Fitting a minibinder to a bacterial nucleoside phosphorylase domain

How does a small protein cover a greasy surface while accommodating the charges around it? That is the problem posed by this site on a nucleoside phosphorylase domain-containing protein from Gammaproteobacteria. Its helices display isoleucines and leucines, a short strand offers backbone hydrogen bonds, and lysines dot the rim. All the structures and binding outcomes here come from computation rather than measurement.

The target sequence is: MKKLGIIAALPAEAKCLQSKKINFLKPFEIEKNIFLCISGIGYQSSLHAAKELIKLNVNGLISWGVAGGICKSINSGDLILAKAVTNQEKSYKTSNKWHRKIENHFHNSLCKILSGDIVSTKKICATSIEKTKLFKETGALAIDMESFAMAEIAKTNNLDFIIIRAIADDANLNLPKAVIENVDNFGRLKIVKFIISCLLRPTQISKIILLAKNYKKALKSLKKISVELKKENFLYFP

The 68-residue starting binder is: DDDDYYVDLAEFLPQLAQQEDDGNKYVIVLEFEDDDDDDGKEVVIVIYVNPNGRYDLFARFYDDDDDR

Backbone model:
Amino acid sequence: MKKLGIIAALPAEAKCLQSKKINFLKPFEIEKNIFLCISGIGYQSSLHAAKELIKLNVNGLISWGVAGGICKSINSGDLILAKAVTNQEKSYKTSNKWHRKIENHFHNSLCKILSGDIVSTKKICATSIEKTKLFKETGALAIDMESFAMAEIAKTNNLDFIIIRAIADDANLNLPKAVIENVDNFGRLKIVKFIISCLLRPTQISKIILLAKNYKKALKSLKKISVELKKENFLYFP
Amino acid sequence: DDDDYYVDLAEFLPQLAQQEDDGNKYVIVLEFEDDDDDDGKEVVIVIYVNPNGRYDLFARFYDDDDDR
């Protein structure tokens, strides 16, 4: 009777796991005893989604979605299986047994998964300079805004926990201000402000196009691995 | 923020990514999220890549109740 909860920040990440449109903060059973909850971006949204899954008596949590690469050797579309997540003050390890099962399952597959650490931040890490600084300070491969909250509540509730992220923006990409300043916590773009920003600084448009291509690579990687993971119940056999 | 015109980023980015190879223009059609299910509000964004490497952007907003 082992139940698994999967948290995705945004609908596009959730759609990699199943095709139906689901509402934020309402767990949806995608397979027998496997629940998906869309949280929204950030610490508080992720905490809320985790609490909804805990009400369903899940035994394990997966942090699922895209992330930014902060190590120069990490490319868009790469899959990261985190060994730990830090917020630069505290660190939590993921479930080592579960991590190794996934790592071993994909060792000889066409789906290459890289193991390393993730850093979670409260603010978007938008520039190559900021990414390089975080890499030097943490040694992490990738950055997100959700995994630390999930790790913390998983620890408090004695849940198994893993993190699976596909890289969208790499360490060299400066995220366009037109996007990062005009997106809400539910991944909705304020379209009038976005258009105005692009008209005022049209040099952003090429970076927006590059971001879109990298985001597509990341979603493709998540969708590819989701097919195999679902067949194997995410290798969750506690 | 207090803006009333929101579009789903998950809809926007994949449409933009699909148009890479022709390079002359990008056409993105986005629906507004609304409580009313019969509201077909859309924005069409067109991005032109000029021969000099500069970009021109145009946007037009549509309401399915009033297609003028």

The binder pairs its first strand with the target's strand and lays a helix and further strands against the target's helices. Each mutant is built on, and compared with, the best design so far, called the template. Mutations are always in the binder.

We begin with A17R. The binder's helical Ala17 sits against target Ala212, Lys213 and Lys216. This mutant's predicted grip on the target is far looser than before, and no reliable pose emerges. Arginine probably struggles to fit where a methyl group sat, and it brings positive charge toward the lysines. The template keeps alanine.

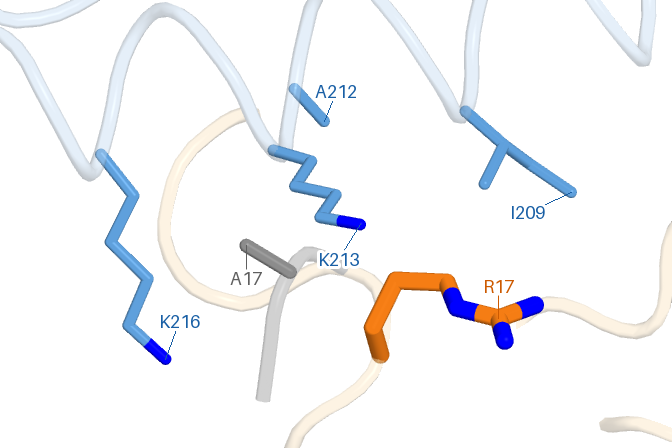
A17R beside target Ala212, Lys213 and Lys216, with the old side chain gray, the new one orange and target residues blue. In every panel, a dashed line is a polar contact in that particular model; the discussion ignores those that don't recur across predictions.

The next mutant combines D1G, D3E, E20Y and D22A, all in loops. Glu20 forms a salt bridge with target Lys213, Asp1 grazes target Lys190 and Lys193, and the other two make no lasting contact. Predicted engagement fades sharply, leaving no dependable pose. Tyrosine cannot supply the salt bridge, a plausible cause, though any of the four mutations could contribute.

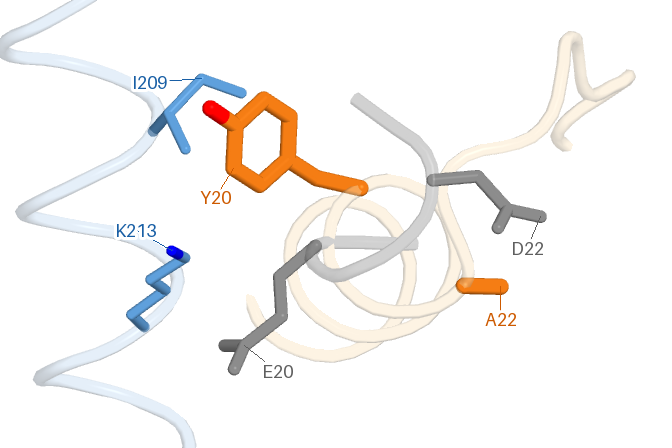
E20Y and D22A, with target Ile209 and Lys213.

Now consider Y6E with D21E. Tyr6, on the first strand, lies against target Arg188 and Lys190, while Asp21 has no steady partner. The computed affinity, set against the template, comes out ahead. Glu6 still leans on Arg188 and adds a salt bridge to Lys190, despite the like charge of target Asp184 nearby. Binder Leu9, Ala10 and Leu13 also gain packing, while Phe61 loses some. Glu21 stays unengaged, so the new charge pair is the likelier explanation. Both mutations enter the template.

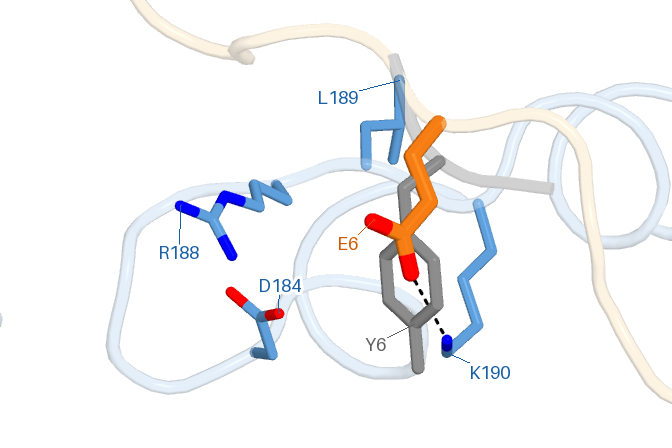
Y6E among target Asp184, Arg188, Leu189 and Lys190.

D4Y and Y5W alter the loop before that strand. Asp4 has no settled contact, but Tyr5 makes a backbone hydrogen bond to target Ile191 and rests on target Val192. After these mutations, the binder is predicted to bind much more loosely, and its placement becomes uncertain. Two bulkier side chains may disturb the approach to the strand pairing.

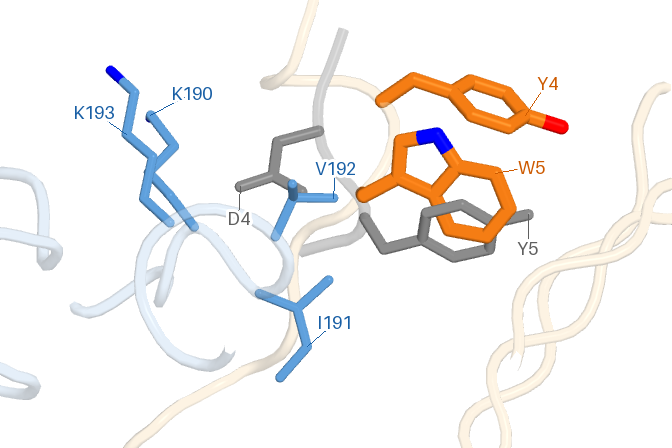
Y5W and D4Y along target Lys190, Ile191, Val192 and Lys193.

L16Y, L30E, F32Y and A59L come as a group. Leu16 contacts target Ile209 and Ala212, Leu30 meets target Ile191, Phe32 just brushes that residue, and Ala59 faces target Ile195. The modelled grip is far looser, with no convincing pose. A charge beside isoleucine and extra bulk in packed positions are both suspects, but this mutant cannot separate them.

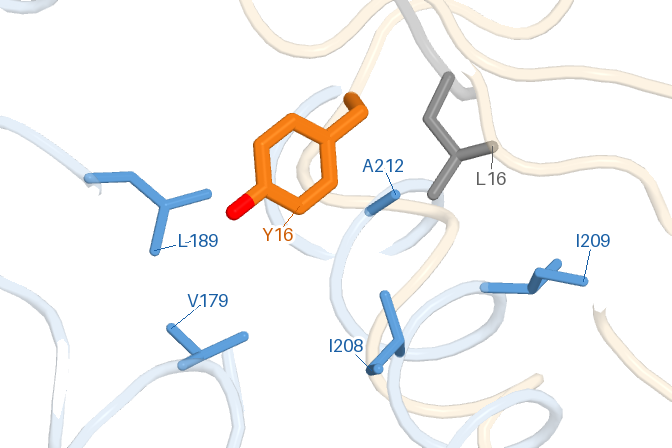
L16Y, overlaid on the template's pose, with target Val179, Leu189, Ile208, Ile209 and Ala212.

L30Y and Y55H change two strand positions. Leu30 touches target Ile191, and Tyr55 spreads over target Ile205, Ser206 and Ile209. Engagement is expected to fade greatly, and the binder finds no clear position. Tyrosine may crowd position 30, or the smaller, more polar histidine may cover the isoleucines poorly.

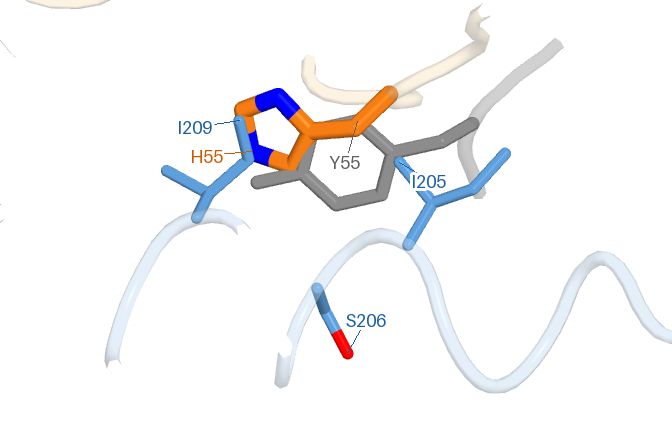
Y55H facing target Ile205, Ser206 and Ile209.

In the E11P and Y26E mutant, the residues replaced are Glu11, which pairs with target Lys15, and Tyr26, which rests on target Ile209. Predicted affinity comes out far behind, without a trustworthy pose. Proline removes a charge and can strain a helix, while glutamate is a poor partner for isoleucine, so either could be responsible.

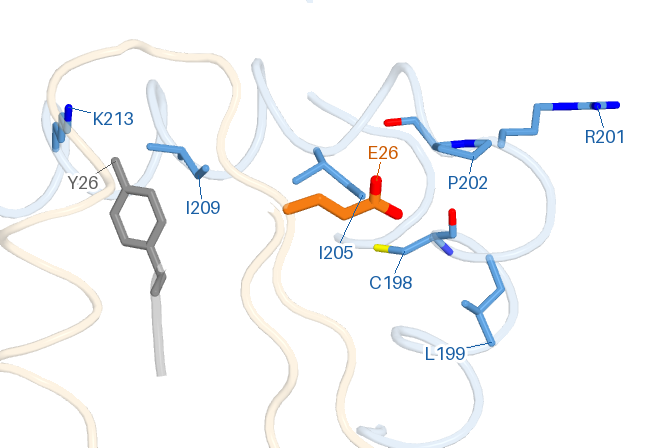
Y26E, placed on the template's pose, with target residues including Ile205, Ile209 and Lys213.

D4N is next paired with L13K. Asp4 is unengaged, whereas Leu13 nestles against target Leu211, Ala212 and Tyr215. The binder is then predicted to bind far more loosely, and no arrangement is well supported. The likelier culprit is Lys13, since moving a charge out of water into a nonpolar contact is costly.

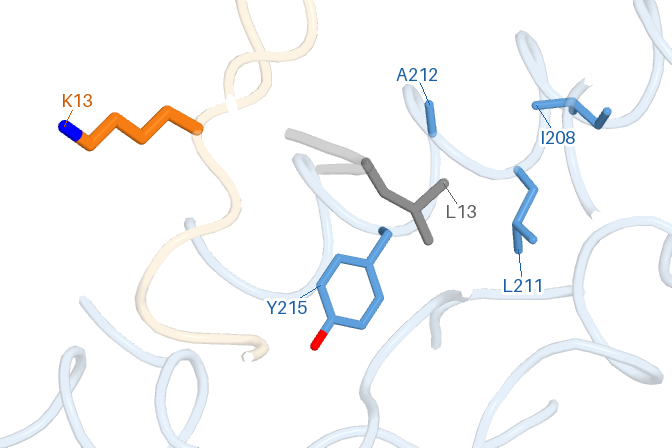
L13K, superimposed on the template's pose, with target Ile208, Leu211, Ala212 and Tyr215.

Y5M and P51D replace Tyr5, with its contacts to target Ile191 and Val192, and Pro51, a loop residue with no regular partner. The computed grip is much looser. Met5 retains the backbone hydrogen bond but packs against Ile191 instead of Val192, and Asp51 remains unengaged. Binder Leu57 loses target Cys198, while binder Gln18 and Glu21 pick up target Lys216 and Glu20 reaches target Ile209. These shifts do not readily explain so large a drop.

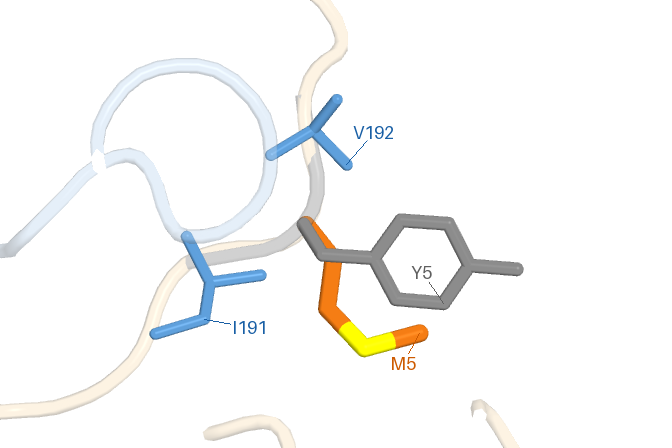
Y5M next to target Ile191 and Val192.

L9A stands alone. Leu9 fits among target Val179, Val183 and Leu189, and its backbone hydrogen bonds to target Gly187. Predicted engagement fades steeply, and the pose is no longer dependable. Alanine can make the same backbone bond, so the loss probably reflects the missing hydrophobic side chain.

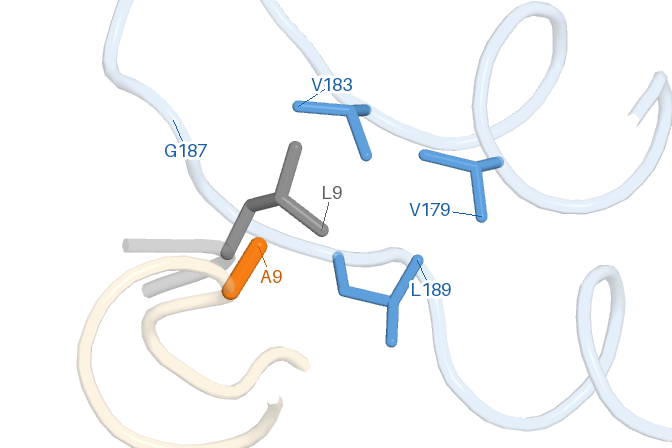
L9A amid target Val179, Val183, Gly187 and Leu189.

Another mutant combines Y5F, L13V, L16I and A17R. Tyr5 lies by target Ile191 and Val192, and the three helix residues line the target's helix from Ile209 to Lys216. Its modelled affinity comes out far behind, with no credible pose. A17R does this much by itself, so we learn little about the three conservative mutations.

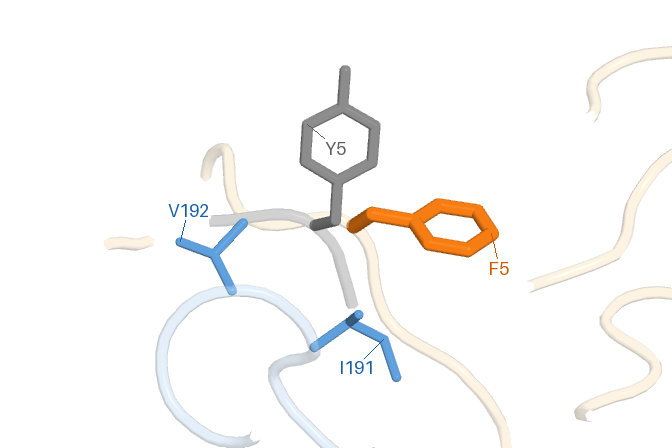
Y5F with target Ile191 and Val192.

L16F tests one of those helix positions alone, where leucine meets target Ile209 and Ala212. After L16F, the binder is expected to bind much more loosely and cannot be placed with confidence. Phenylalanine is also hydrophobic, so shape is the probable trouble: a broad, rigid ring may not fit between the helices.

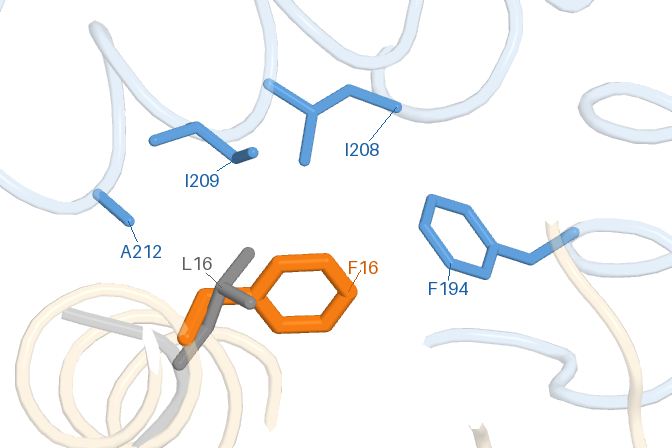
L16F surrounded by target Phe194, Ile208, Ile209 and Ala212.

D2Y, D4N, A10G and Q18D arrive together. Neither aspartate has a steady contact, Ala10 rests on target Ala12 and Tyr215, and Gln18 skims target Lys216. The predicted grip is tighter than before. Asp18 forms a salt bridge with Lys216, Tyr2 settles on target Val192, and binder Leu57 packs against target Ile195. Asn4 stays free, and Gly10 only grazes the target. The salt bridge and added packing could both help, but no mutation can claim the credit alone. All four join the template.

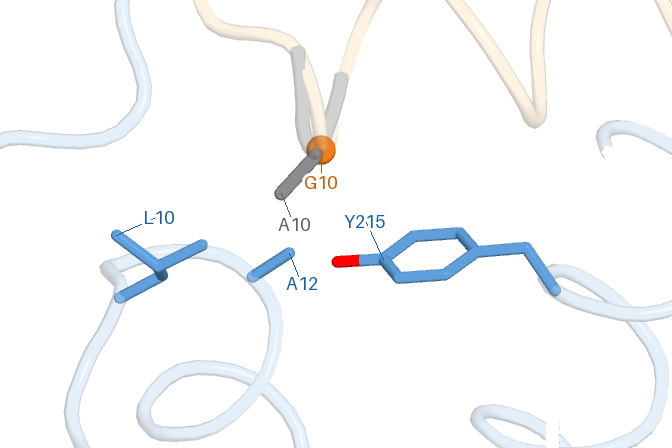
A10G near target Leu10, Ala12 and Tyr215.

Y2W and F12Y follow. Tyr2 lies on target Val192, and Phe12 against target Leu189 and Phe194. Computed engagement fades markedly. Trp2 hardly reaches Val192, and Tyr12 keeps Phe194 but loses Leu189. Binder Tyr5 and Leu57 also lose packing. The added hydroxyl may be unwelcome in this nonpolar spot, although the tryptophan could share the blame.

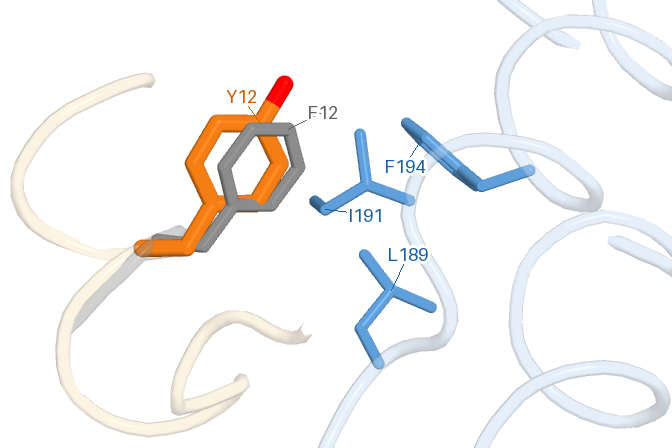
F12Y against target Leu189, Ile191 and Phe194.

G10F puts a ring where glycine lightly touches target Ala12, Tyr215 and Leu219. Predicted affinity comes out behind, though less severely than in the earlier losses. Phe10 packs against target Leu10, Ala12 and Tyr215, so the contacts alone do not explain the result. Perhaps a position that accommodates alanine or glycine takes a ring only with strain. The template keeps Gly10.

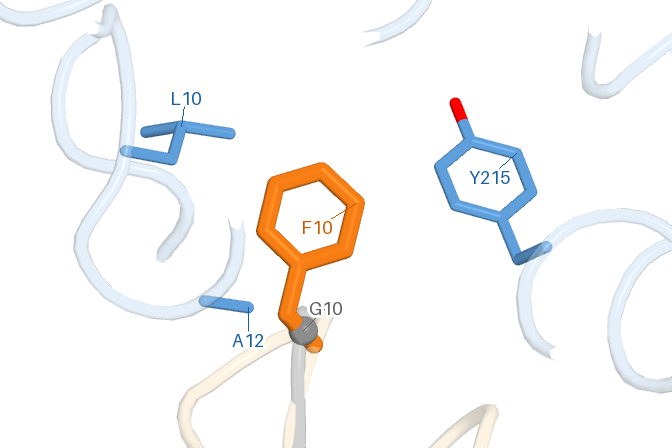
G10F beside target Leu10, Ala12 and Tyr215.

I47F enlarges a residue on the third strand that touches target Ile205. After I47F, the binder is predicted to bind tighter. Phe47 keeps Ile205 and reaches target Phe194, suggesting that it fills spare hydrophobic space. Binder Leu57 also gains Ile205, while target Lys213 makes a salt bridge with binder Glu20 and a hydrogen bond with binder Tyr26. This mutant becomes the template.

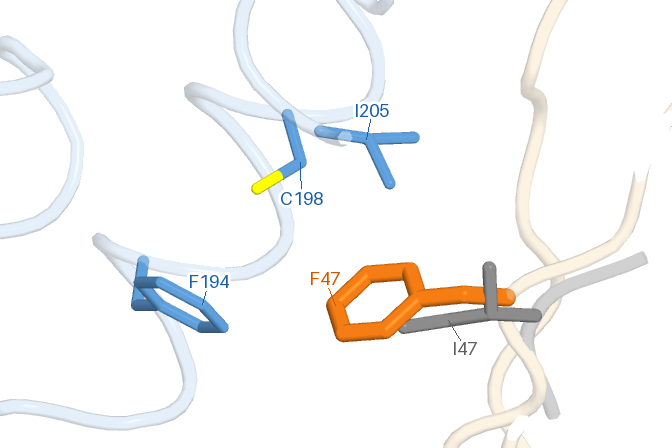
I47F with target Phe194, Cys198 and Ile205.

F32V shrinks a second-strand residue that only brushes target Ile191. The modelled grip is far looser. Val32 still grazes Ile191, but binder Leu30 loses its hold there, and binder Glu20 and Tyr26 lose their bonds to target Lys213. Phe32 may therefore support the binder's own fold, positioning other residues for contact. It stays in the template.

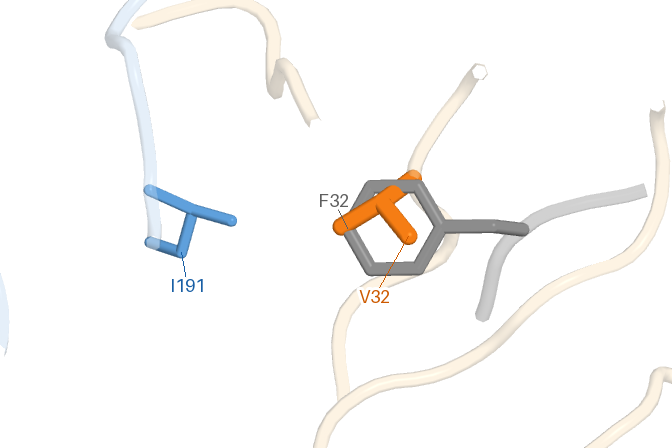
F32V near target Ile191.

The best design overall is the I47F mutant, which also carries D2Y, D4N, Y6E, A10G, Q18D and D21E. It is predicted to bind far better than the starting binder, with a confidently modelled interface, although Tyr2 is no longer among its steady contacts.

Its sequence is: DYDNYEVDLGEFLPQLADQEEDGNKYVIVLEFEDDDDDDGKEVVIVFYVNPNGRYDLFARFYDDDDDR

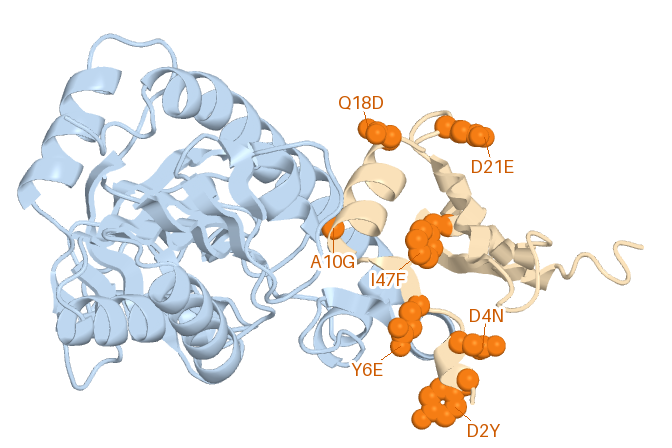
The final complex, with the target pale blue, the binder pale orange and side chains that differ from the start as orange spheres.

For this target, the predictions favor a closely fitted hydrophobic center beside a backbone pairing, in which binder Tyr5, Val7 and Leu9 bond to target Ile191, Leu189 and Gly187. Single mutations support leucine at binder positions 9 and 16, small residues at 10 and 17, a phenylalanine at 47 that reaches target Phe194 and Ile205, and another at 32, probably as a brace. Binder Phe12, Leu13, Tyr26, Leu30, Tyr55, Leu57 and Phe61 extend the packing, though their individual importance is not isolated.

At the rim, the predictions favor acidic binder residues at 6, 18 and 20, facing target Lys190, Lys216 and Lys213, with the evidence coming from combined mutations. They argue against arginine at 17, rings at 10 or 16, trimming Leu9 or Phe32, and, more tentatively, placing charged or polar groups against the target's hydrophobic surface.